Engineer: The target is a tetratricopeptide repeat-containing protein from Actinomycetes, perhaps one domain of it.
Target sequence: MGRVHEAIALYEQVLVNAERVLGPDHPDALIFRSSLAGAYEAIGRVHEAIALYEQVLVNAERVLGPDHPNTVAARNNLAVAYHGVGRFGEAIALYERAIRDRERIFGAEHPSVLNSRSNLAGA
Starting antibody Fv, VH and VL, each numbered sequentially: VH: QVQLVQSGAEVKETGESLNISCKVSGNFSPDYYISWVRQMPGNGLEWMGRIEPVPPFINYRPSFQGHVTISADKSTSTAYLQWRSLKASDTAMYYCARFAPLYMPGEVPSSDYGIWGQGTMVTVSS VL: EIVMTQSPLTLPVTPGAPASISCRSSQSLLLLDGNNFLDWYLQKPGQSPQLLIYLASNRASGVPDRFSGSGSGTDFTLKISRVEAEDVGVYYCMQRLLLGDFGQGTRLEIK

Analyst: Every structure and every binding outcome discussed here is computed, not measured, and would need experiments to confirm it.

Engineer: Estimate whether VH D31F/E52D/P101S/E107G improves, impairs or maintains binding relative to the starting design.

Analyst: It likely improves binding, so this design becomes the incumbent. In CDR-H1, D31 has no steady target contact, while F31 packs on the target's P69 and F106. In CDR-H2, E52 and D52 both place an acid near the target's acidic D28. In CDR-H3, S101 stays out of contact, as P101 did, and G107 gives up E107's salt bridge with the target's R102 and its packing on A73. VH M104 also loses contacts with I31, S34 and N70, while VH P30 gains H68 and P69. The apolar aromatic ring at 31 probably suits P69 and F106 better than an acid, though four mutations arrive together.

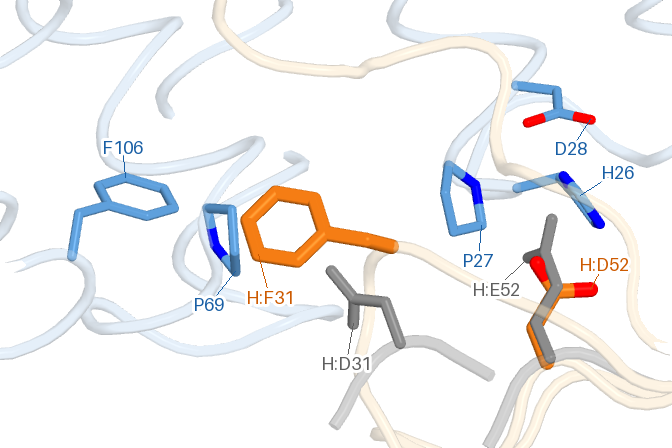
VH D31F and E52D near target residues H26, P27, D28, P69 and F106, with old side chains gray, new ones orange and target residues blue. These views use one predicted model apiece and draw its polar contacts as dashes; only those that persist from model to model count as bonds in the text.

Engineer: Quick sanity check on VH P55L/Y103A with VL L30K/L97S: gain, loss or wash?

Analyst: A large predicted loss; the incumbent stays. The model settles on no reliable pose, so the new contacts can't be read. In the incumbent, CDR-H2 P55 packs on the target's L64, CDR-H3 Y103 covers I31, N70 and A73, and CDR-L3 L97 packs on F32. CDR-L1 L30 only grazes Y11. Alanine is much smaller than tyrosine and probably leaves I31 less covered, but the other mutations may matter as much.

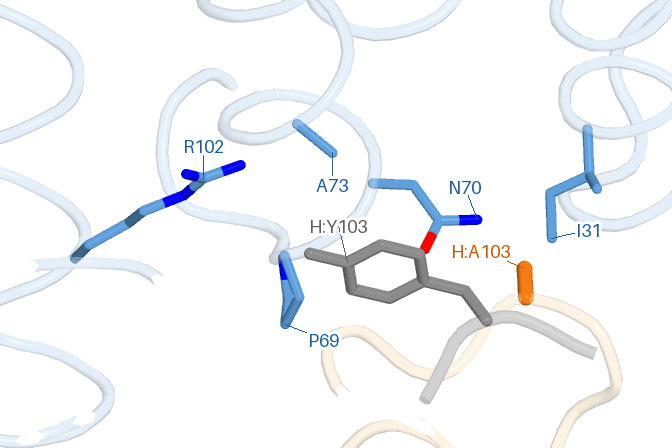
VH Y103A, laid onto the earlier design's pose, near target residues I31, P69, N70, A73 and R102.

Engineer: Does VH P30T/Y103D/P105M with VL L98M outperform the incumbent?

Analyst: No, it is predicted to underperform, and the incumbent stays. T30 keeps P30's packing on the target's H68 and P69. D103 merely grazes I31 and N70, and loses A73. M105 drops P105's contact with F106. In CDR-L3, M98 keeps A18 and V21 but exchanges L22 for F32. Elsewhere, the VH V54 backbone H-bond to H68 disappears. A charged aspartate is probably a poor match for apolar I31, though the group doesn't isolate it.

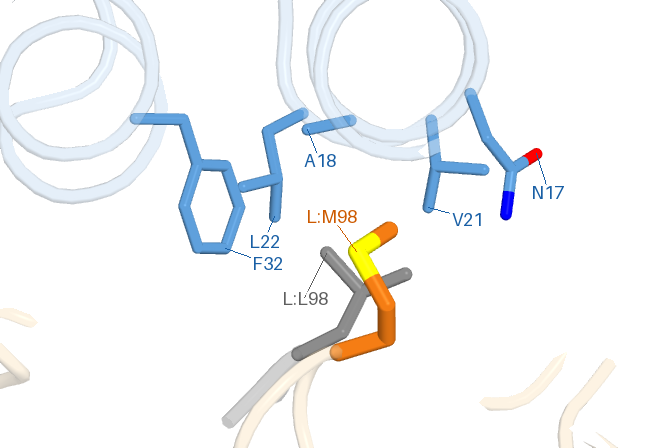
VL L98M near target residues N17, A18, V21, L22 and F32.

Engineer: Determine whether VH D52T with VL L32N retains, exceeds or falls short of the incumbent's binding.

Analyst: It is expected to fall far short, so the incumbent stays. D52 sits near the target's D28, and threonine would remove that like charge. CDR-L1 L32 packs on Y11 and S35, and asparagine replaces its apolar side chain with a polar one. That may weaken the packing on Y11, but no trustworthy pose emerges and the two effects can't be separated.

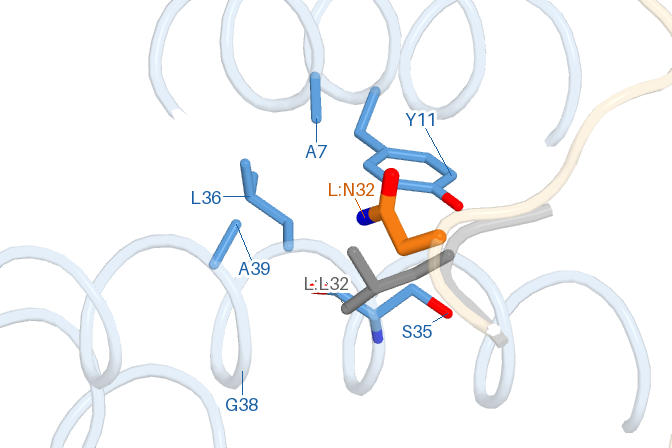
VL L32N, laid onto the earlier design's pose, near target residues A7, Y11, S35, L36, G38 and A39.

Engineer: Is VH F31Y/R50W/L102F/P105K bad news for binding?

Analyst: Yes, very bad news by prediction; the incumbent stays. CDR-H2 R50 makes a salt bridge with the target's D28, and tryptophan has no charge with which to replace it. That is a plausible reason, not a proven one: F31 on P69 and F106, L102 on D28, I31 and F32, and P105 on F106 all change too, and the variant has no dependable pose.

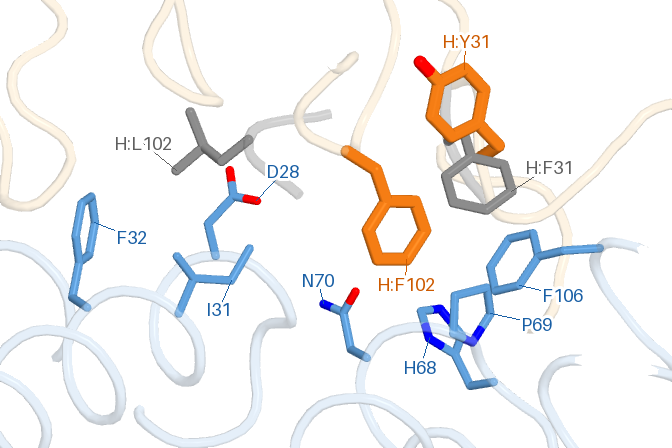
VH L102F and F31Y, laid onto the earlier design's pose, near target residues D28, I31, F32, H68, P69, N70 and F106.

Engineer: I'm tempted to drop VH F57W/Y103M with VL L31P/L98M. Would that mean missing a better binder?

Analyst: No, drop it; binding is predicted to decline greatly, and the incumbent stays. W57 keeps all of F57's contacts: the target's D25, H26, P27, V63 and L64. M103 exchanges A73 for P69. P31 keeps Y11 but loses F32, while M98 keeps A18 and L22 but loses V21. VH L102 also loses I31. The smaller proline at VL 31 may cover less apolar surface, but these modest changes don't fully explain so large a drop.

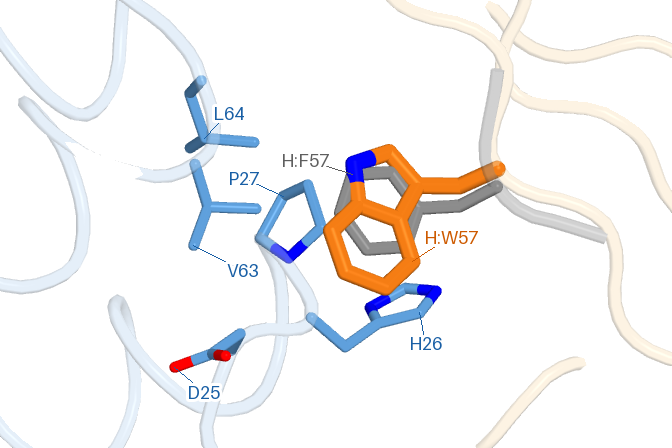
VH F57W near target residues D25, H26, P27, V63 and L64.

Engineer: Estimate the effect of VH P30F/D52G/L102Q with VL D33V: improves, impairs or maintains?

Analyst: It likely impairs binding severely; the incumbent stays. F30 keeps the target's H68 and P69, and V33 is as free of contact as D33. G52 removes the acid near D28, and VH Y33 and Y103 both gain H-bonds to D28. Yet Q102 keeps only D28 and I31, losing F32. Polar glutamine probably suits that apolar contact less well than leucine, although the mutations aren't separated.

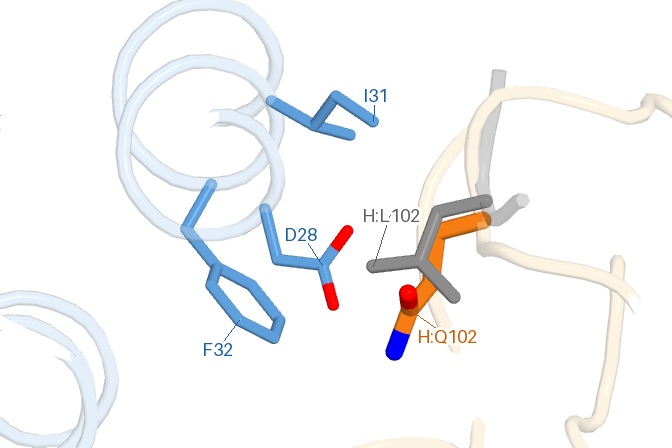
VH L102Q near target residues D28, I31 and F32.

Engineer: Sanity check on VH L102V with VL L31D: gain, loss or wash?

Analyst: Loss, and a large one by prediction. The incumbent stays. L102 packs on the target's D28, I31 and F32; L31 packs on Y11 and F32. Valine is shorter than leucine, while aspartate puts a charge beside two aromatic residues. The charge seems the likelier problem, but without a credible pose that remains an inference.

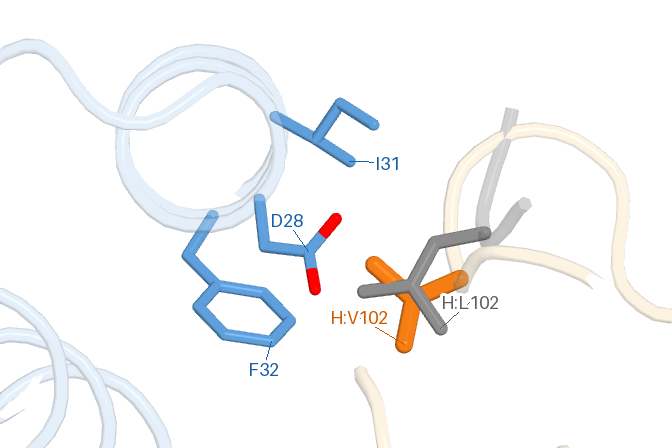
VH L102V near target residues D28, I31 and F32.

Engineer: Does VH Y103L with VL L97F outperform the incumbent?

Analyst: Yes, it is predicted to outperform, and it becomes the incumbent. L103 keeps the target's I31 and N70 and exchanges A73 for P69. F97 keeps F32 and adds V14. There are costs: VH F57 loses V63, VH N59 loses its H-bond to H26, and VL L98 loses V21. The larger aromatic side chain at VL 97 probably covers more apolar surface, but the credit can't be divided between the pair.

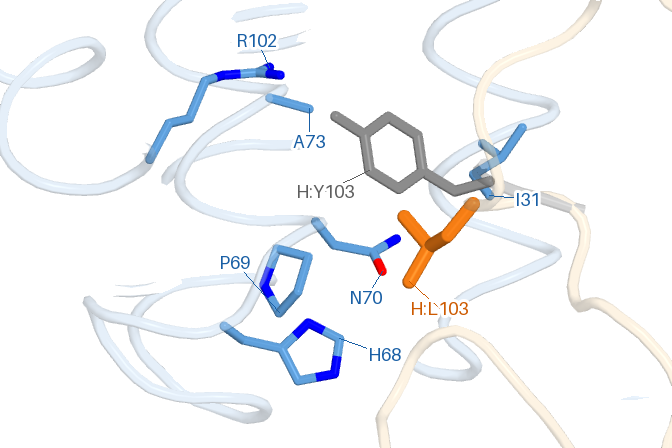
VH Y103L near target residues I31, H68, P69, N70, A73 and R102.

Engineer: Does VH P55I with VL L32Q retain, exceed or fall short of the incumbent's binding?

Analyst: It falls far short by prediction, and the incumbent stays. P55 packs on the target's L64, and L32 on Y11 and S35. The variant's pose is too uncertain to show what replaces them. Polar glutamine may suit Y11 poorly, as asparagine might at the same position, but P55I could contribute.

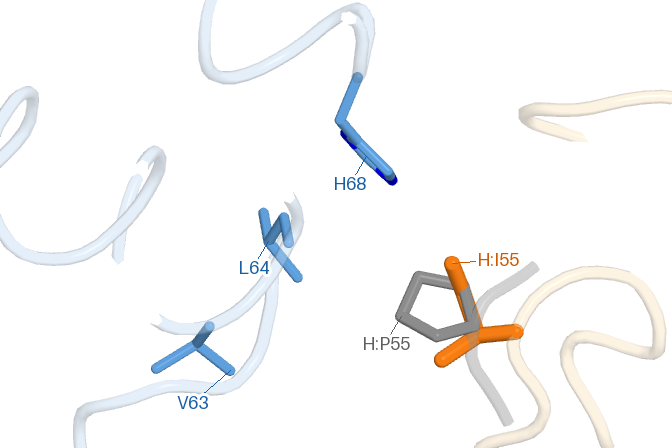
VH P55I, laid onto the earlier design's pose, near target residues V63, L64 and H68.

Engineer: Is VL L30I/L32Y bad news for binding?

Analyst: Neither good nor bad: binding is predicted to be about the same, and the incumbent stays. I30 loses only L30's faint touch on the target's Y11. Y32 keeps L32's packing on Y11 and S35, so an aromatic side chain appears to be tolerated there. Elsewhere, VH L102 loses I31 and VH L103 loses P69.

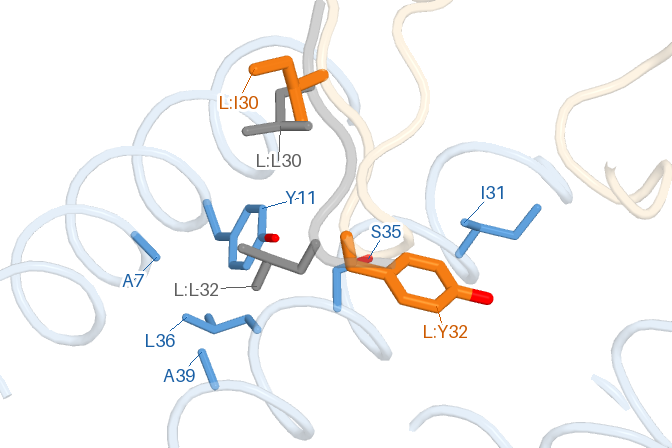
VL L32Y and L30I near target residues A7, Y11, I31, S35, L36 and A39.

Engineer: I'm tempted to drop VH L102F with VL L32P. Would a better binder be missed?

Analyst: No, drop it; predicted binding declines, and the incumbent stays. F102 still packs on the target's D28, I31 and F32, and P32 still packs on Y11 and S35. The listed contacts therefore don't explain the loss.

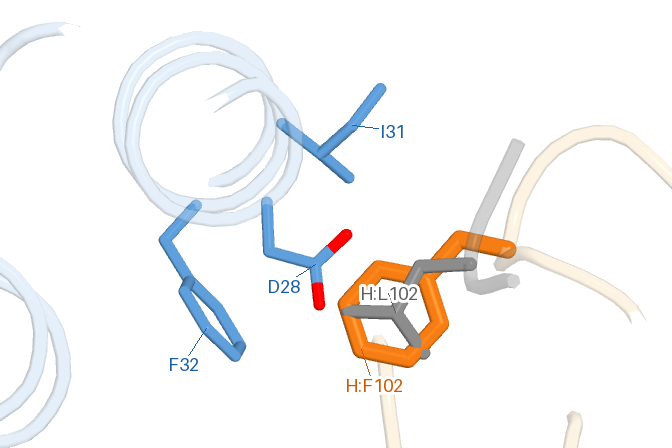
VH L102F near target residues D28, I31 and F32.

Engineer: Estimate whether VH F57R with VL L31K improves, impairs or maintains binding.

Analyst: It likely impairs binding severely, so the incumbent stays. R57 keeps the target's D25, H26 and P27 but loses L64. K31 keeps F32 but loses I31. Both mutations put a positive charge where an apolar side chain had packed, which probably costs binding, though their shares are unknown.

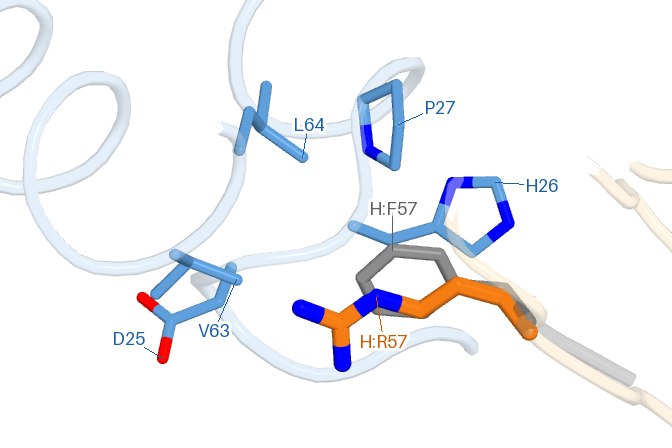
VH F57R near target residues D25, H26, P27, V63 and L64.

Engineer: Quick check on VH N59L with VL L32N: gain, loss or wash?

Analyst: A large predicted loss; the incumbent stays. The whole pose shifts. N59 had only light contact with the target's V21, L22 and H26, and L59 packs on P27 instead. N32 loses Y11 and S35 and just grazes R20 and V21, while VH L103 loses I31 and N70. Polar asparagine may hold Y11 less well than leucine, but either mutation could drive the shift.

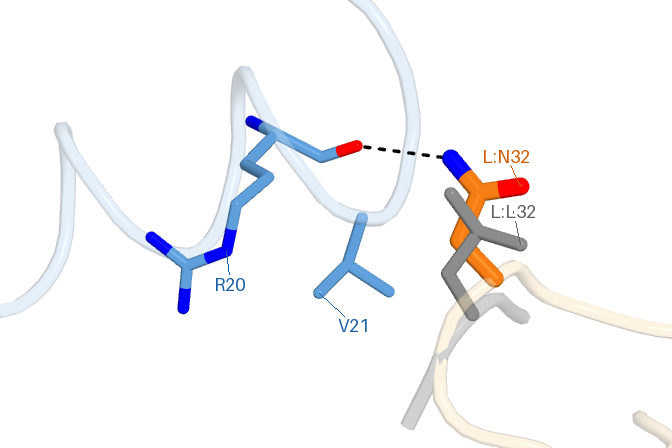
VL L32N near target residues R20 and V21, with the old binder laid onto the new pose.

Engineer: Does VH F31W with VL D33G outperform the incumbent?

Analyst: Yes, it is predicted to outperform, and it becomes the incumbent. W31 keeps F31's packing on the target's P69 and F106, and position 33 has no steady contact before or after. VH N59 regains an H-bond to H26, while VL L99 loses V21. Tryptophan's larger aromatic surface may help, but D33G isn't tested apart from it.

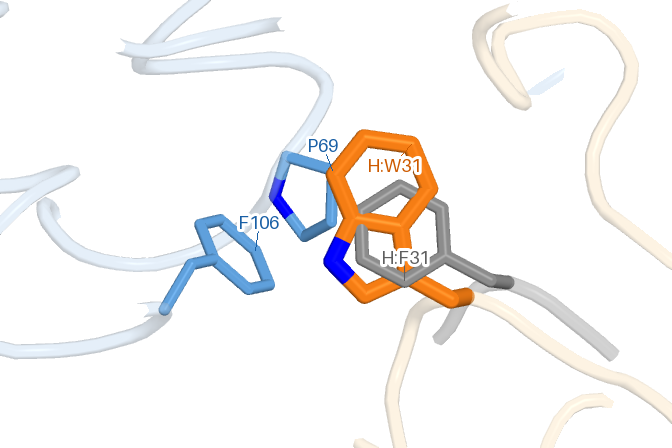
VH F31W near target residues P69 and F106.

Engineer: Does VL Q27H/F97V retain, exceed or fall short of the incumbent's binding?

Analyst: It is expected to fall far short, and the incumbent stays. H27 loses Q27's faint touch on the target's N17. V97 keeps F32 but loses V14, and VL L31 loses I31. Valine is smaller than phenylalanine and probably covers less of this apolar patch, though Q27H is also present.

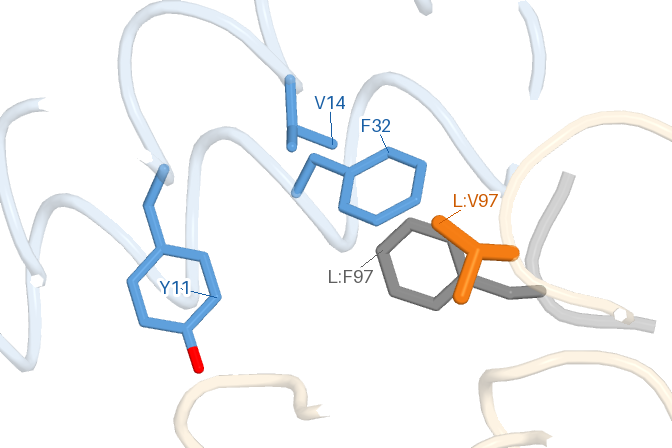
VL F97V near target residues Y11, V14 and F32.

Engineer: Which design stands as the overall best, and what does this target want from a binder?

Analyst: The VH F31W/VL D33G design stands, with binding predicted to be far better than the starting design's.
Best design: VH: QVQLVQSGAEVKETGESLNISCKVSGNFSPWYYISWVRQMPGNGLEWMGRIDPVPPFINYRPSFQGHVTISADKSTSTAYLQWRSLKASDTAMYYCARFASLLMPGGVPSSDYGIWGQGTMVTVSS VL: EIVMTQSPLTLPVTPGAPASISCRSSQSLLLLGGNNFLDWYLQKPGQSPQLLIYLASNRASGVPDRFSGSGSGTDFTLKISRVEAEDVGVYYCMQRFLLGDFGQGTRLEIK

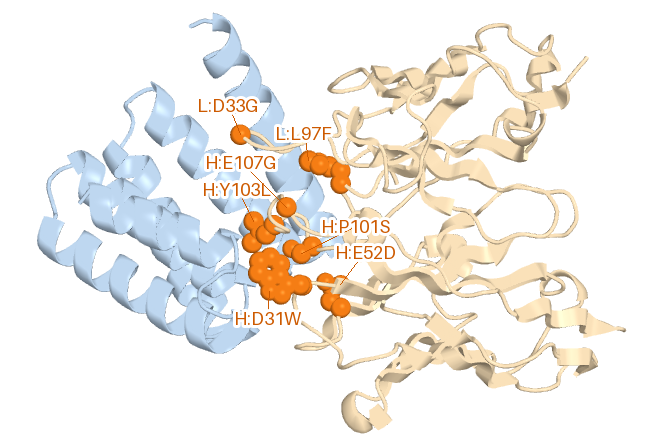
The whole final complex, with the target pale blue, the binder pale orange and side chains that differ from the start as orange spheres.

Analyst: The predictions favor an apolar surface anchored by one charge. VH R50 supplies that charge to the target's D28; its only replacement, tryptophan, sits in a failing group. VH 31 favors a large aromatic side chain against P69 and F106: phenylalanine and tryptophan appear in improved designs, tyrosine only in a poor group. VH 102 favors leucine over D28, I31 and F32, since phenylalanine, valine and glutamine all accompany losses. Leucine also serves at VH 103, where alanine, aspartate and methionine do not prosper.

Keep VH P55 and F57 near L64, as every substitution tried there comes with a loss. In VL, position 31 wants leucine against I31 and F32, position 32 accepts leucine or tyrosine against Y11, and position 97 favors phenylalanine against V14 and F32. Leucine at VL 98 covers A18, V21 and L22.

Avoid charged or polar side chains in these apolar patches, and don't assume that removing VH D52's acid near D28 helps: both designs that do so are predicted to be far worse. Since every design combines mutations, these are preferences, not isolated effects.